# Mutating an antibody Fv against ribosomal protein uS17

An isoleucine on a strand near the target's N terminus lies where the antibody's heavy chain (HC) and light chain (LC) meet, a hydrophobic spot in a site rich in charged residues. The target is small ribosomal subunit protein uS17 from Marinomonas sp.

Target sequence: MAETKARIATGKVVSDKMDKTITVLVERTEKHPLYGKFIRRSTKLHAHDENNECQIGDLVKVVETRPYSKSKTWKLVQVVEKAAAV

Starting Fv: VH: QVQLQQSGPRLVRPSQTLSLTCAISGDSISSSNVAWSWIRQSPSRGLEWLGRTAYLYRFYNDYAVSVKSRITVNPDTSRNQFTLQLNSVTPEDTALYYCARAKDTDETITGEGMDYWGQGTLVTVSS VL: QSALTQPASVSGSPGQSITISCTGTSSNIGYGFYVNWYQQHPDKAPKVLLYEDSKRPSGVSSRFSGSKSGNTASLTISGLQAEDQADYHCSSFDLNSGTVFGGGTKLTVL

Structure prediction before any mutation:
């Protein structure tokens, strides 16, 4: 039988325009398959924020979940660090 | 090869602050895809994760709920080390304290493996 | 009080296989988070034995294997040897608590 796998990611909120939805920019370091050097890659994730508690610039932890929609397959676990006041 | 060397006092009085240092060699505290953690161990509670610091855009910290109000983990890039500060200690904080590196992979993966551990520091909280 | 439940002790004779269970809940192992296993000899720091449910770091014998189903992960040690006598700990991520450990299992080699 298939094992269920869930990933968690930490990233920065770059959009909070939609109700209960945040866009999270996740940066990771990968070893280049040909050259062996480490490179940075980024991915935008769409995550559910049930209580609308995030704002742009917040550092957040999100987890893979059953899809809320085709592109929203993550949910907020916690706000790790609030954005600095400007 | 990565090595973690712990230091700090082994006896702390109740209500004071427990402070330990973990010096890193063979890696950088600012390395991506790793986190720098503190874990303690006692006969009554076994292994207990306390918190971590990690670098992503900037240093950030995650703390266990049980100690969140009393704990601080401070990275120090100039010395390539990180510290544990646990405030307002009681005898229940008596434990063997470890620092460890938690390894992430290409995407942040839950249940991070702690692949390098410090030697351990037995801290006694007593009058 | 441990978020993950392990038997307190297990025993086996040299050459036998033994299995150590680690049972969590739907907020940790059952959610789909990875399980890691650590071996700890007396007076030593834990050493990672398995990560990502079943992967072995370099230098860890193939006698150690891991599996996971539902809420339960298992560590299997085949061909039991005297030096396998140690404490064994599991860990996972929990949605509510962060990293959590099992209570530990003392393995006695008879």
């Amino acid at each position: 039988m298939a094992e269920t796998k869930a990933r968690i990611a930490t990233g920065k909120v770059v959009s909070d325009k939609m109700d209960k939805t945040i866009t999270v920019l996740v940066e990771r370091t990968e070893k280049h398959p040909l050259y062996g050097k480490f490179i940075r890659r980024s991915t935008k994730l769409h995550a559910h924020d049930e209580n609308n508690e995030c704002q742009i610039g917040d550092l957040v932890k999100v987890v893979e979940t059953r899809p809320y929609s085709k592109s929203k397959t993550w949910k907020l676990v916690q706000v790790v660090e609030k954005a600095a006041a400007v | 090869q990565v090595q973690l060397q712990q230091s700090g006092p082994r006896l702390v009085r109740p209500s004071q602050t427990l402070s330990l240092t973990c010096a890193i060699s063979g890696d950088s505290i600012s390395s991506s895809n790793v986190a720098w953690s503190w874990i303690r161990q006692s006969p009554s509670r076994g292994l207990e994760w306390l918190g971590r610091t990690a670098y992503l855009y900037r240093f950030y910290n995650d703390y266990a709920v049980s100690v969140k109000s009393r704990i601080t983990v401070n990275p120090d890039t100039s010395r390539n080390q990180f510290t544990l500060q646990l405030n307002s200690v009681t005898p229940e904080d008596t434990a063997l304290y470890y620092c460890a590196r938690a390894k992430d992979t290409d995407e942040t993966i839950t249940g991070e493996g702690m692949d390098y551990w410090g030697q351990g520091t037995l801290v006694t909280v007593s009058s | 009080q441990s978020a993950l439940t392990q038997p307190a002790s297990v025993s086996g004779s040299p050459g036998q296989s033994i299995t150590i269970s680690c049972t969590g809940t739907s907020s940790n192992i059952g959610y789909g988070f990875y399980v890691n296993w650590y071996q700890q000899h007396p007076d030593k720091a834990p050493k990672v034995l398995l990560y990502e449910d079943s992967k072995r770091p370099s230098g860890v014998s193939s006698r150690f294997s891991g599996s996971k189903s539902g809420n339960t992960a298992s560590l299997t040690i085949s061909g039991l040897q005297a030096e396998d006598q140690a404490d064994y700990h599991c860990s996972s991520f929990d949605l509510n608590s962060g990293t959590v450990f099992g209570g530990g299992t003392k393995l006695t080699v008879l």

All structures and binding effects here are computed, not measured. Numbering runs sequentially along each chain, and binder residues carry an HC or LC label. Each mutant is built on the baseline, the best design so far, and compared with it.

## LC aspartate 53 to glutamine

Where LC aspartate 53 becomes glutamine, predicted affinity falls steeply. In CDR-L2, the aspartate sits near the like charge of target Glu3, so a neutral amide might seem helpful. Yet the mutant cannot be placed reliably on the target, and the old contact does not explain why.

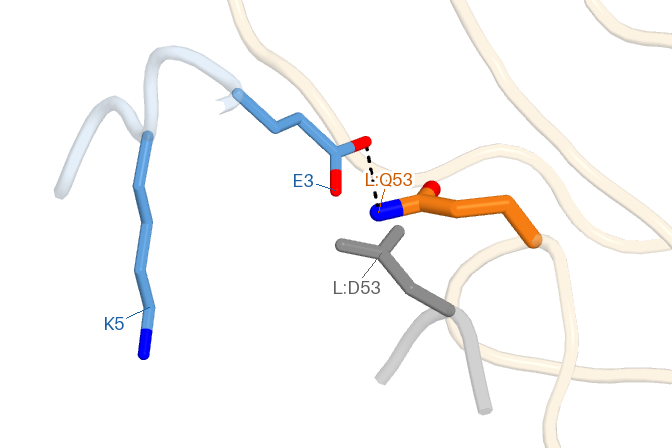
LC aspartate 53 to glutamine, with the old side chain gray, the new one orange, and target Glu3 and Lys5 blue. In every panel, a dashed line is a polar contact in that particular model; the description keeps to bonds found in a majority of the models.

## HC tyrosine 57 to phenylalanine

The modelled interaction with the HC tyrosine 57 to phenylalanine mutant benefits slightly. This CDR-H2 ring still lies against target Lys12 and Glu27 but gives up a hydrogen bond to the target Leu25 backbone. Perhaps that bond does not repay the cost of taking the hydroxyl out of water. The mutation joins the baseline.

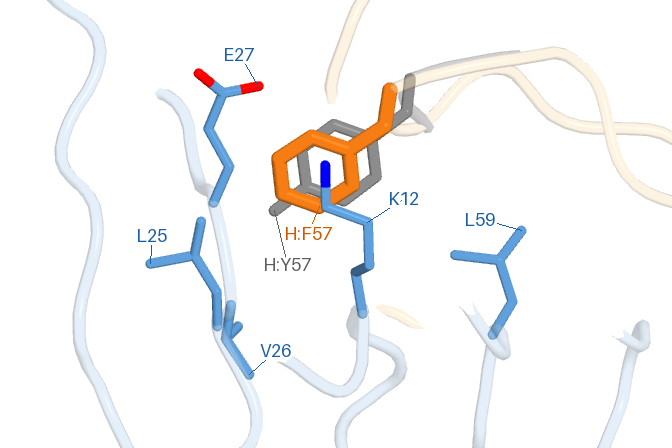
HC tyrosine 57 to phenylalanine, beside target Lys12, Leu25 and Glu27.

## HC asparagine 33 to tyrosine, phenylalanine 57 to tyrosine and glutamate 107 to threonine

This mutant takes HC asparagine 33 to tyrosine, phenylalanine 57 to tyrosine and glutamate 107 to threonine. Predicted call: reduces binding. In CDR-H1, HC Tyr33 keeps the hydrogen bond to the target Thr29 backbone and adds packing from Arg28 to Glu30. HC Tyr57 adds target Leu59. In CDR-H3, HC Thr107 trades a salt bridge with target Arg7 for a backbone bond to Ala9 and packing on Ala9 and Val26. LC Tyr31 also loses its hydrogen bonds. No single mutation can be blamed.

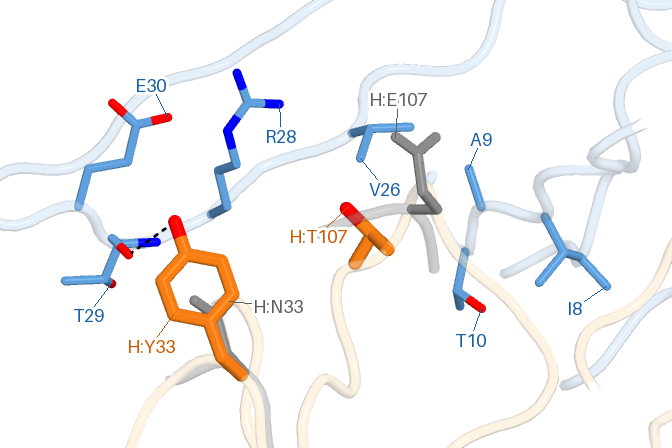
HC glutamate 107 to threonine and asparagine 33 to tyrosine near target Ala9, Val26 and Thr29, with the old binder overlaid on the new pose.

## HC phenylalanine 57 to tryptophan

Where HC phenylalanine 57 becomes tryptophan, predicted affinity is roughly preserved. The larger ring keeps target Lys12 and exchanges Glu27 for Gly11 and Leu59. The patch seems to accept an indole without rewarding it, and phenylalanine stays.

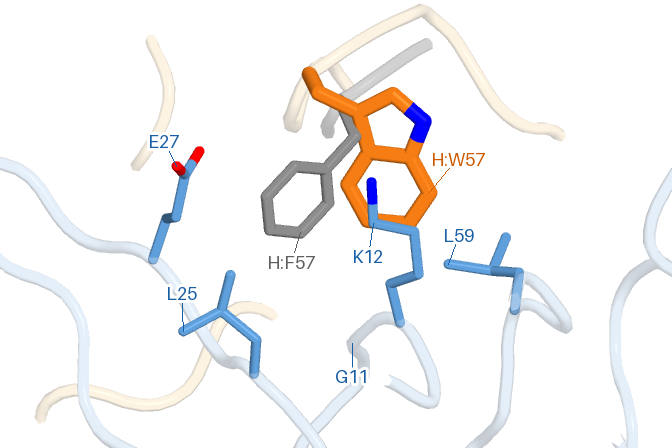
HC phenylalanine 57 to tryptophan, with target Gly11, Lys12, Glu27 and Leu59.

## HC leucine 56 to lysine

The computed interaction with the HC leucine 56 to lysine mutant suffers. The CDR-H2 leucine rests on target Thr10, whereas lysine lies against Glu27 and bonds to its backbone, without a salt bridge. A flexible, charged side chain may be a poor exchange for compact nonpolar packing.

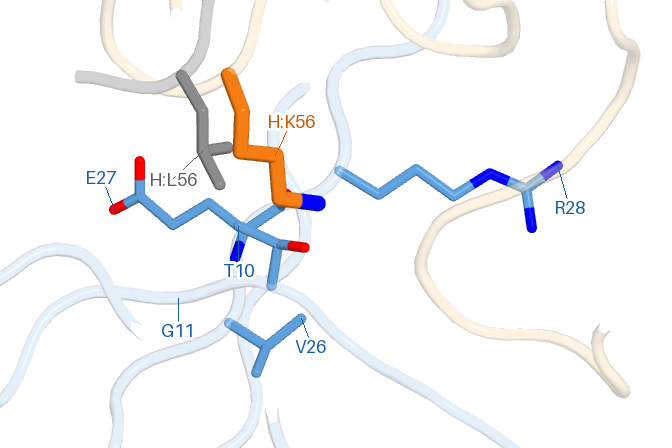
HC leucine 56 to lysine, near target Thr10 and Glu27.

## HC arginine 58 to tyrosine, isoleucine 109 to aspartate and threonine 110 to tryptophan

Next come HC arginine 58 to tyrosine, isoleucine 109 to aspartate and threonine 110 to tryptophan. Predicted call: greatly reduces binding. In the baseline, HC Arg58 in CDR-H2 pairs with target Glu81, lies on Leu59 and bonds to the Gly57 backbone. In CDR-H3, HC Ile109 grazes target Ile8 and HC Thr110 packs against it. The mutant yields no trustworthy complex. Losing the arginine or crowding target Ile8 could be responsible, but the effects are not separated.

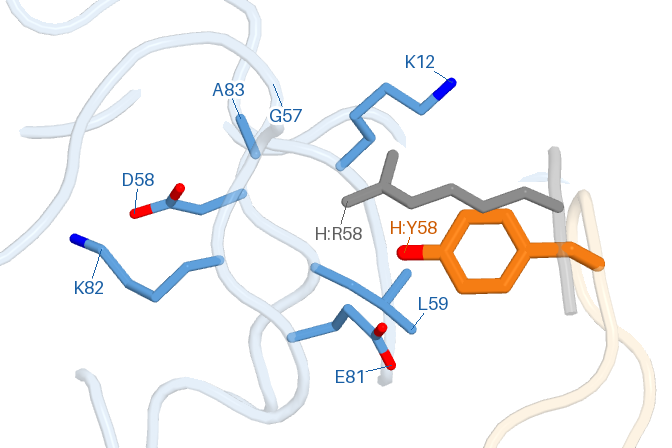
HC arginine 58 to tyrosine, with target Gly57, Leu59 and Glu81.

## LC tyrosine 31 to lysine

Where LC tyrosine 31 becomes lysine, expected affinity drops sharply. The CDR-L1 tyrosine covers target Ala6 and Val63 and hydrogen bonds to Thr65 and the Glu64 backbone. With lysine, no dependable binding arrangement emerges, probably because it cannot replace a flat ring with a polar tip.

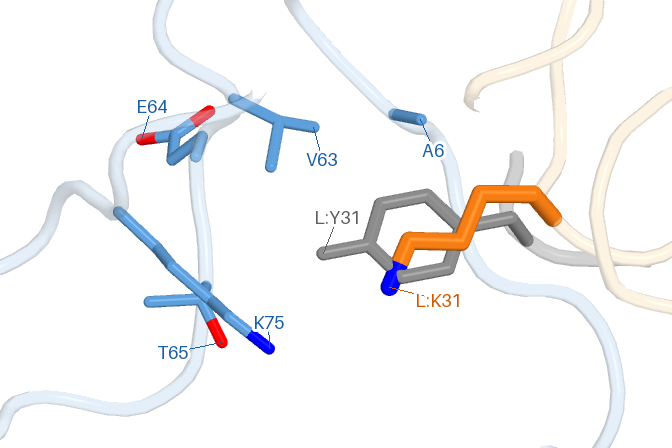
LC tyrosine 31 to lysine, with target Ala6, Val63, Glu64 and Thr65.

## LC glycine 98 to asparagine

The predicted interaction with the LC glycine 98 to asparagine mutant is essentially unaffected. Neither residue makes lasting contact with the target from this CDR-L3 position, and shifts elsewhere appear to cancel. Glycine stays.

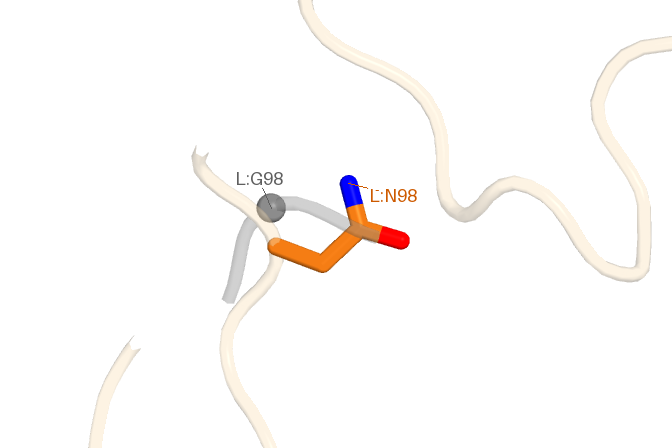
LC glycine 98 to asparagine, with no target residue close enough to draw.

## LC phenylalanine 33 to leucine

Today's mutation is LC phenylalanine 33 to leucine. Predicted call: enhances binding. The CDR-L1 phenylalanine touches target Ala6, Ile8 and Val63, and leucine keeps Ala6 and Ile8. Meanwhile HC Tyr60 gains target Glu81, and LC Tyr31 loses its bond to target Thr65. A smaller hydrophobe may settle more easily here, though the contacts alone do not show it. Leucine is carried forward.

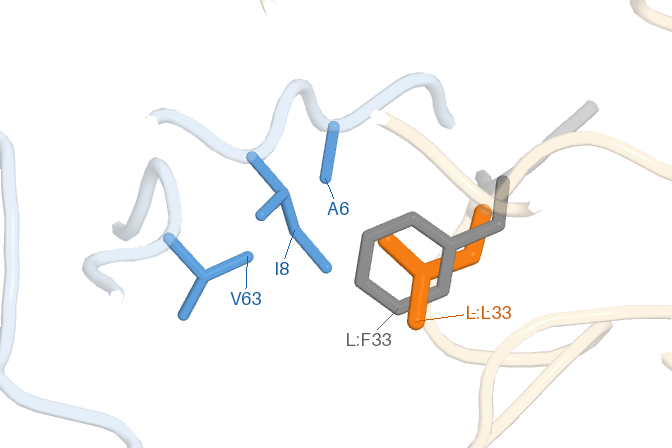
LC phenylalanine 33 to leucine, beside target Ala6, Ile8 and Val63.

## HC isoleucine 109 to aspartate

Where HC isoleucine 109 alone becomes aspartate, computed affinity holds about level. The backbone bond to target Ile8 persists, and aspartate adds hydrogen bonds to Ala9 and Thr10. The cost of desolvating its charge may offset them. The baseline stands, and this mutation by itself seems unlikely to explain the earlier triple mutant's large loss.

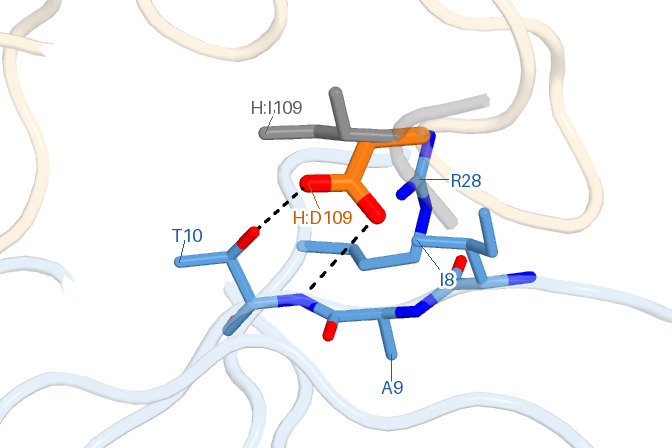
HC isoleucine 109 to aspartate, along target Ile8, Ala9 and Thr10.

## HC isoleucine 109 to serine, HC threonine 110 to aspartate and LC threonine 99 to tryptophan

With HC isoleucine 109 to serine, HC threonine 110 to aspartate and LC threonine 99 to tryptophan, the modelled interaction benefits slightly. HC Ser109 keeps the backbone bond to target Ile8, and HC Asp110 packs against that residue, which the baseline threonine only brushes. In CDR-L3, LC Trp99 just reaches target Lys61, where threonine has no stable contact. HC Glu107 also leaves the like charge of target Glu30. Credit belongs to the set, and all three enter the baseline.

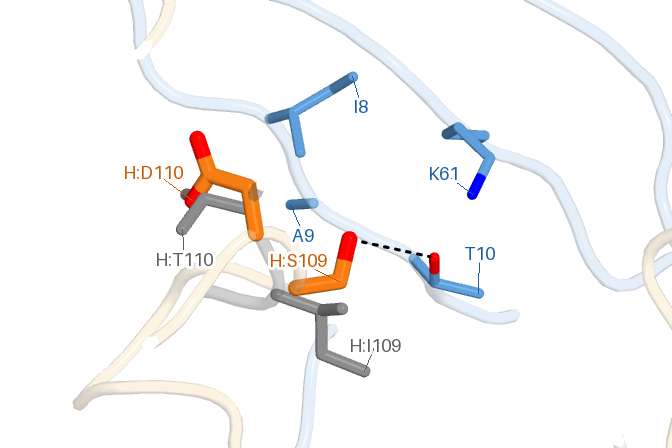
HC isoleucine 109 to serine and threonine 110 to aspartate, with target Ile8, Ala9, Thr10 and Lys61.

## LC tryptophan 99 to aspartate

This mutant takes LC tryptophan 99 to aspartate. Predicted call: reduces binding. The light touch on target Lys61 disappears, and aspartate forms no salt bridge in its place. HC Asp62, in the framework, also loses its bridge to that lysine, so the harm may be indirect.

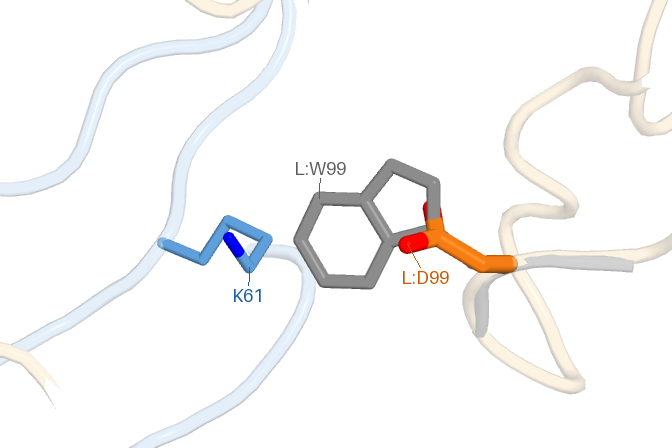
LC tryptophan 99 to aspartate, near target Lys61.

## HC phenylalanine 57 to aspartate

Where HC phenylalanine 57 becomes aspartate, predicted affinity plunges. A salt bridge to target Lys12 replaces ring packing across Lys12, Leu25 and Glu27. Since all the aromatics tried fare much better, this patch appears to value broad packing over charge pairing. Target Glu27 may also repel the carboxylate.

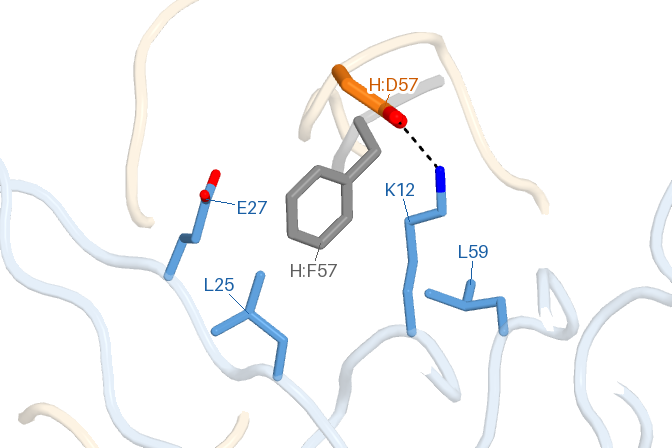
HC phenylalanine 57 to aspartate, with target Lys12, Leu25 and Glu27.

## HC aspartate 110 to threonine

The computed interaction with the HC aspartate 110 to threonine mutant is little changed. Both residues lie against target Ile8. This reversion suggests that aspartate is not needed for the earlier combined gain, although it stays in the baseline.

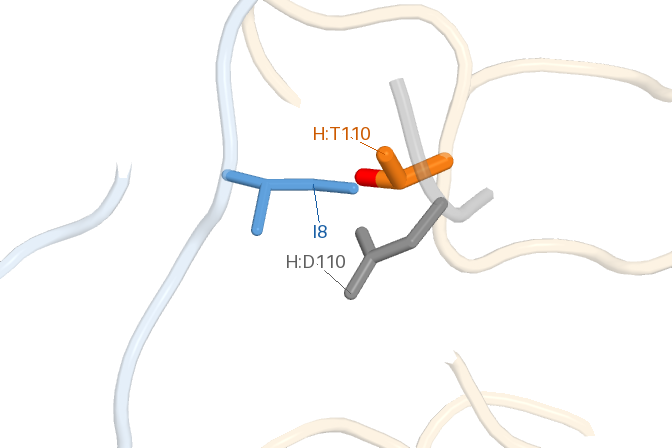
HC aspartate 110 to threonine, beside target Ile8.

## LC leucine 33 to isoleucine

Today's mutation is LC leucine 33 to isoleucine. Predicted call: reduces binding. Leucine now rests on target Ala6, while isoleucine meets Ile8 instead. The two are equal in size, so shape is the likely cause: branching next to the backbone may steer the side chain away from target Ala6.

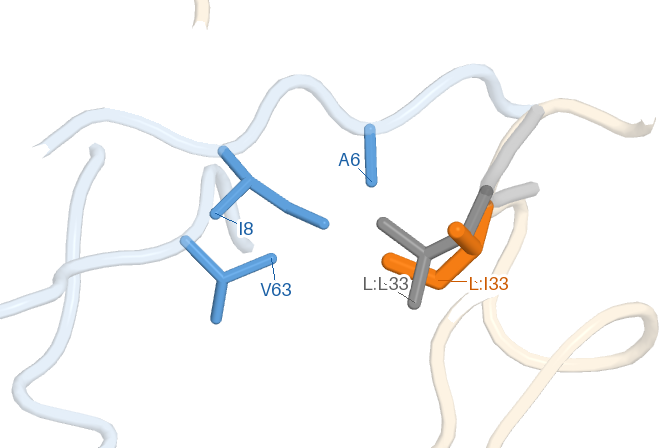
LC leucine 33 to isoleucine, with target Ala6, Ile8 and Val63.

## HC tyrosine 60 to isoleucine

Where HC tyrosine 60 becomes isoleucine, predicted affinity declines. The CDR-H2 tyrosine spans target Thr10, Leu59, Val80 and Glu81, and isoleucine retains only Leu59. It seems too short to bridge these strands. HC Phe57 also loses target Leu25 and Glu27.

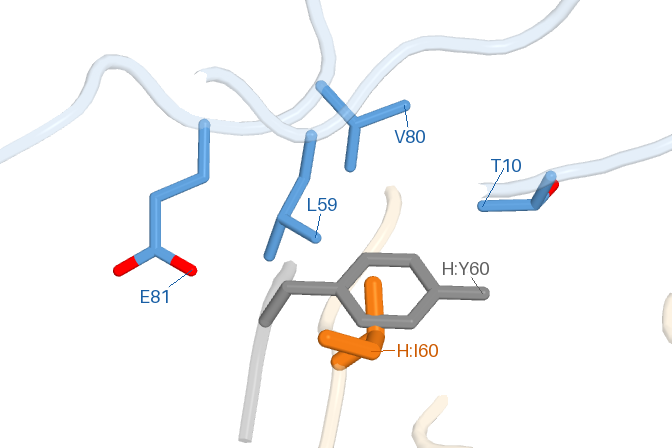
HC tyrosine 60 to isoleucine, with target Thr10, Leu59, Val80 and Glu81.

## The resulting design and what uS17 wants

The best design carries HC tyrosine 57 to phenylalanine, isoleucine 109 to serine and threonine 110 to aspartate, with LC phenylalanine 33 to leucine and threonine 99 to tryptophan. It is predicted to bind far better than the start, and confidence in its modelled interface is moderate.

Final Fv: VH: QVQLQQSGPRLVRPSQTLSLTCAISGDSISSSNVAWSWIRQSPSRGLEWLGRTAYLFRFYNDYAVSVKSRITVNPDTSRNQFTLQLNSVTPEDTALYYCARAKDTDETSDGEGMDYWGQGTLVTVSS VL: QSALTQPASVSGSPGQSITISCTGTSSNIGYGLYVNWYQQHPDKAPKVLLYEDSKRPSGVSSRFSGSKSGNTASLTISGLQAEDQADYHCSSFDLNSGWVFGGGTKLTVL

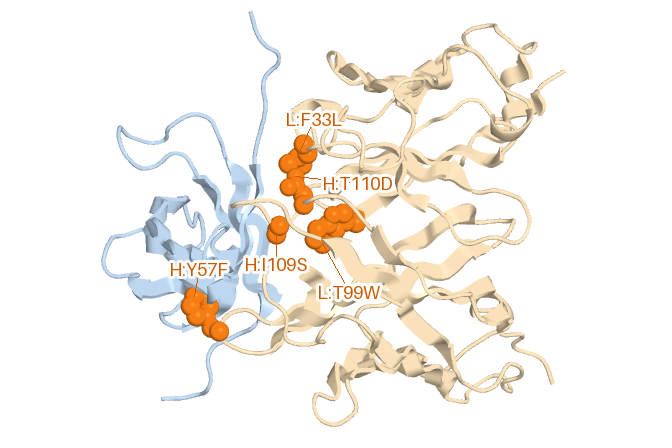
The whole final complex, with the target pale blue, the binder pale orange and side chains that differ from the start as orange spheres.

The predictions favor aromatic rings laid across the target's strands: phenylalanine or tryptophan at HC 57 against target Lys12, HC Tyr60 over target Thr10, Leu59 and Val80, and LC Tyr31 on target Ala6 and Val63. Beside these, they prefer leucine to lysine at HC 56, and leucine to phenylalanine or isoleucine at LC 33.

Around target Ile8 they are more tolerant. HC 109 bonds through its backbone with varied side chains, and HC 110 accepts threonine or aspartate. HC Arg58 and Asp62 supply polar contacts that look worth keeping, though neither is tested alone, and LC Asp53 is strongly preferred to glutamine for unclear reasons.

Above all, the predictions argue against trading packing for charge, as with lysine at HC 56 or LC 31 and aspartate at HC 57 or LC 99, even when an opposite charge lies nearby on the target.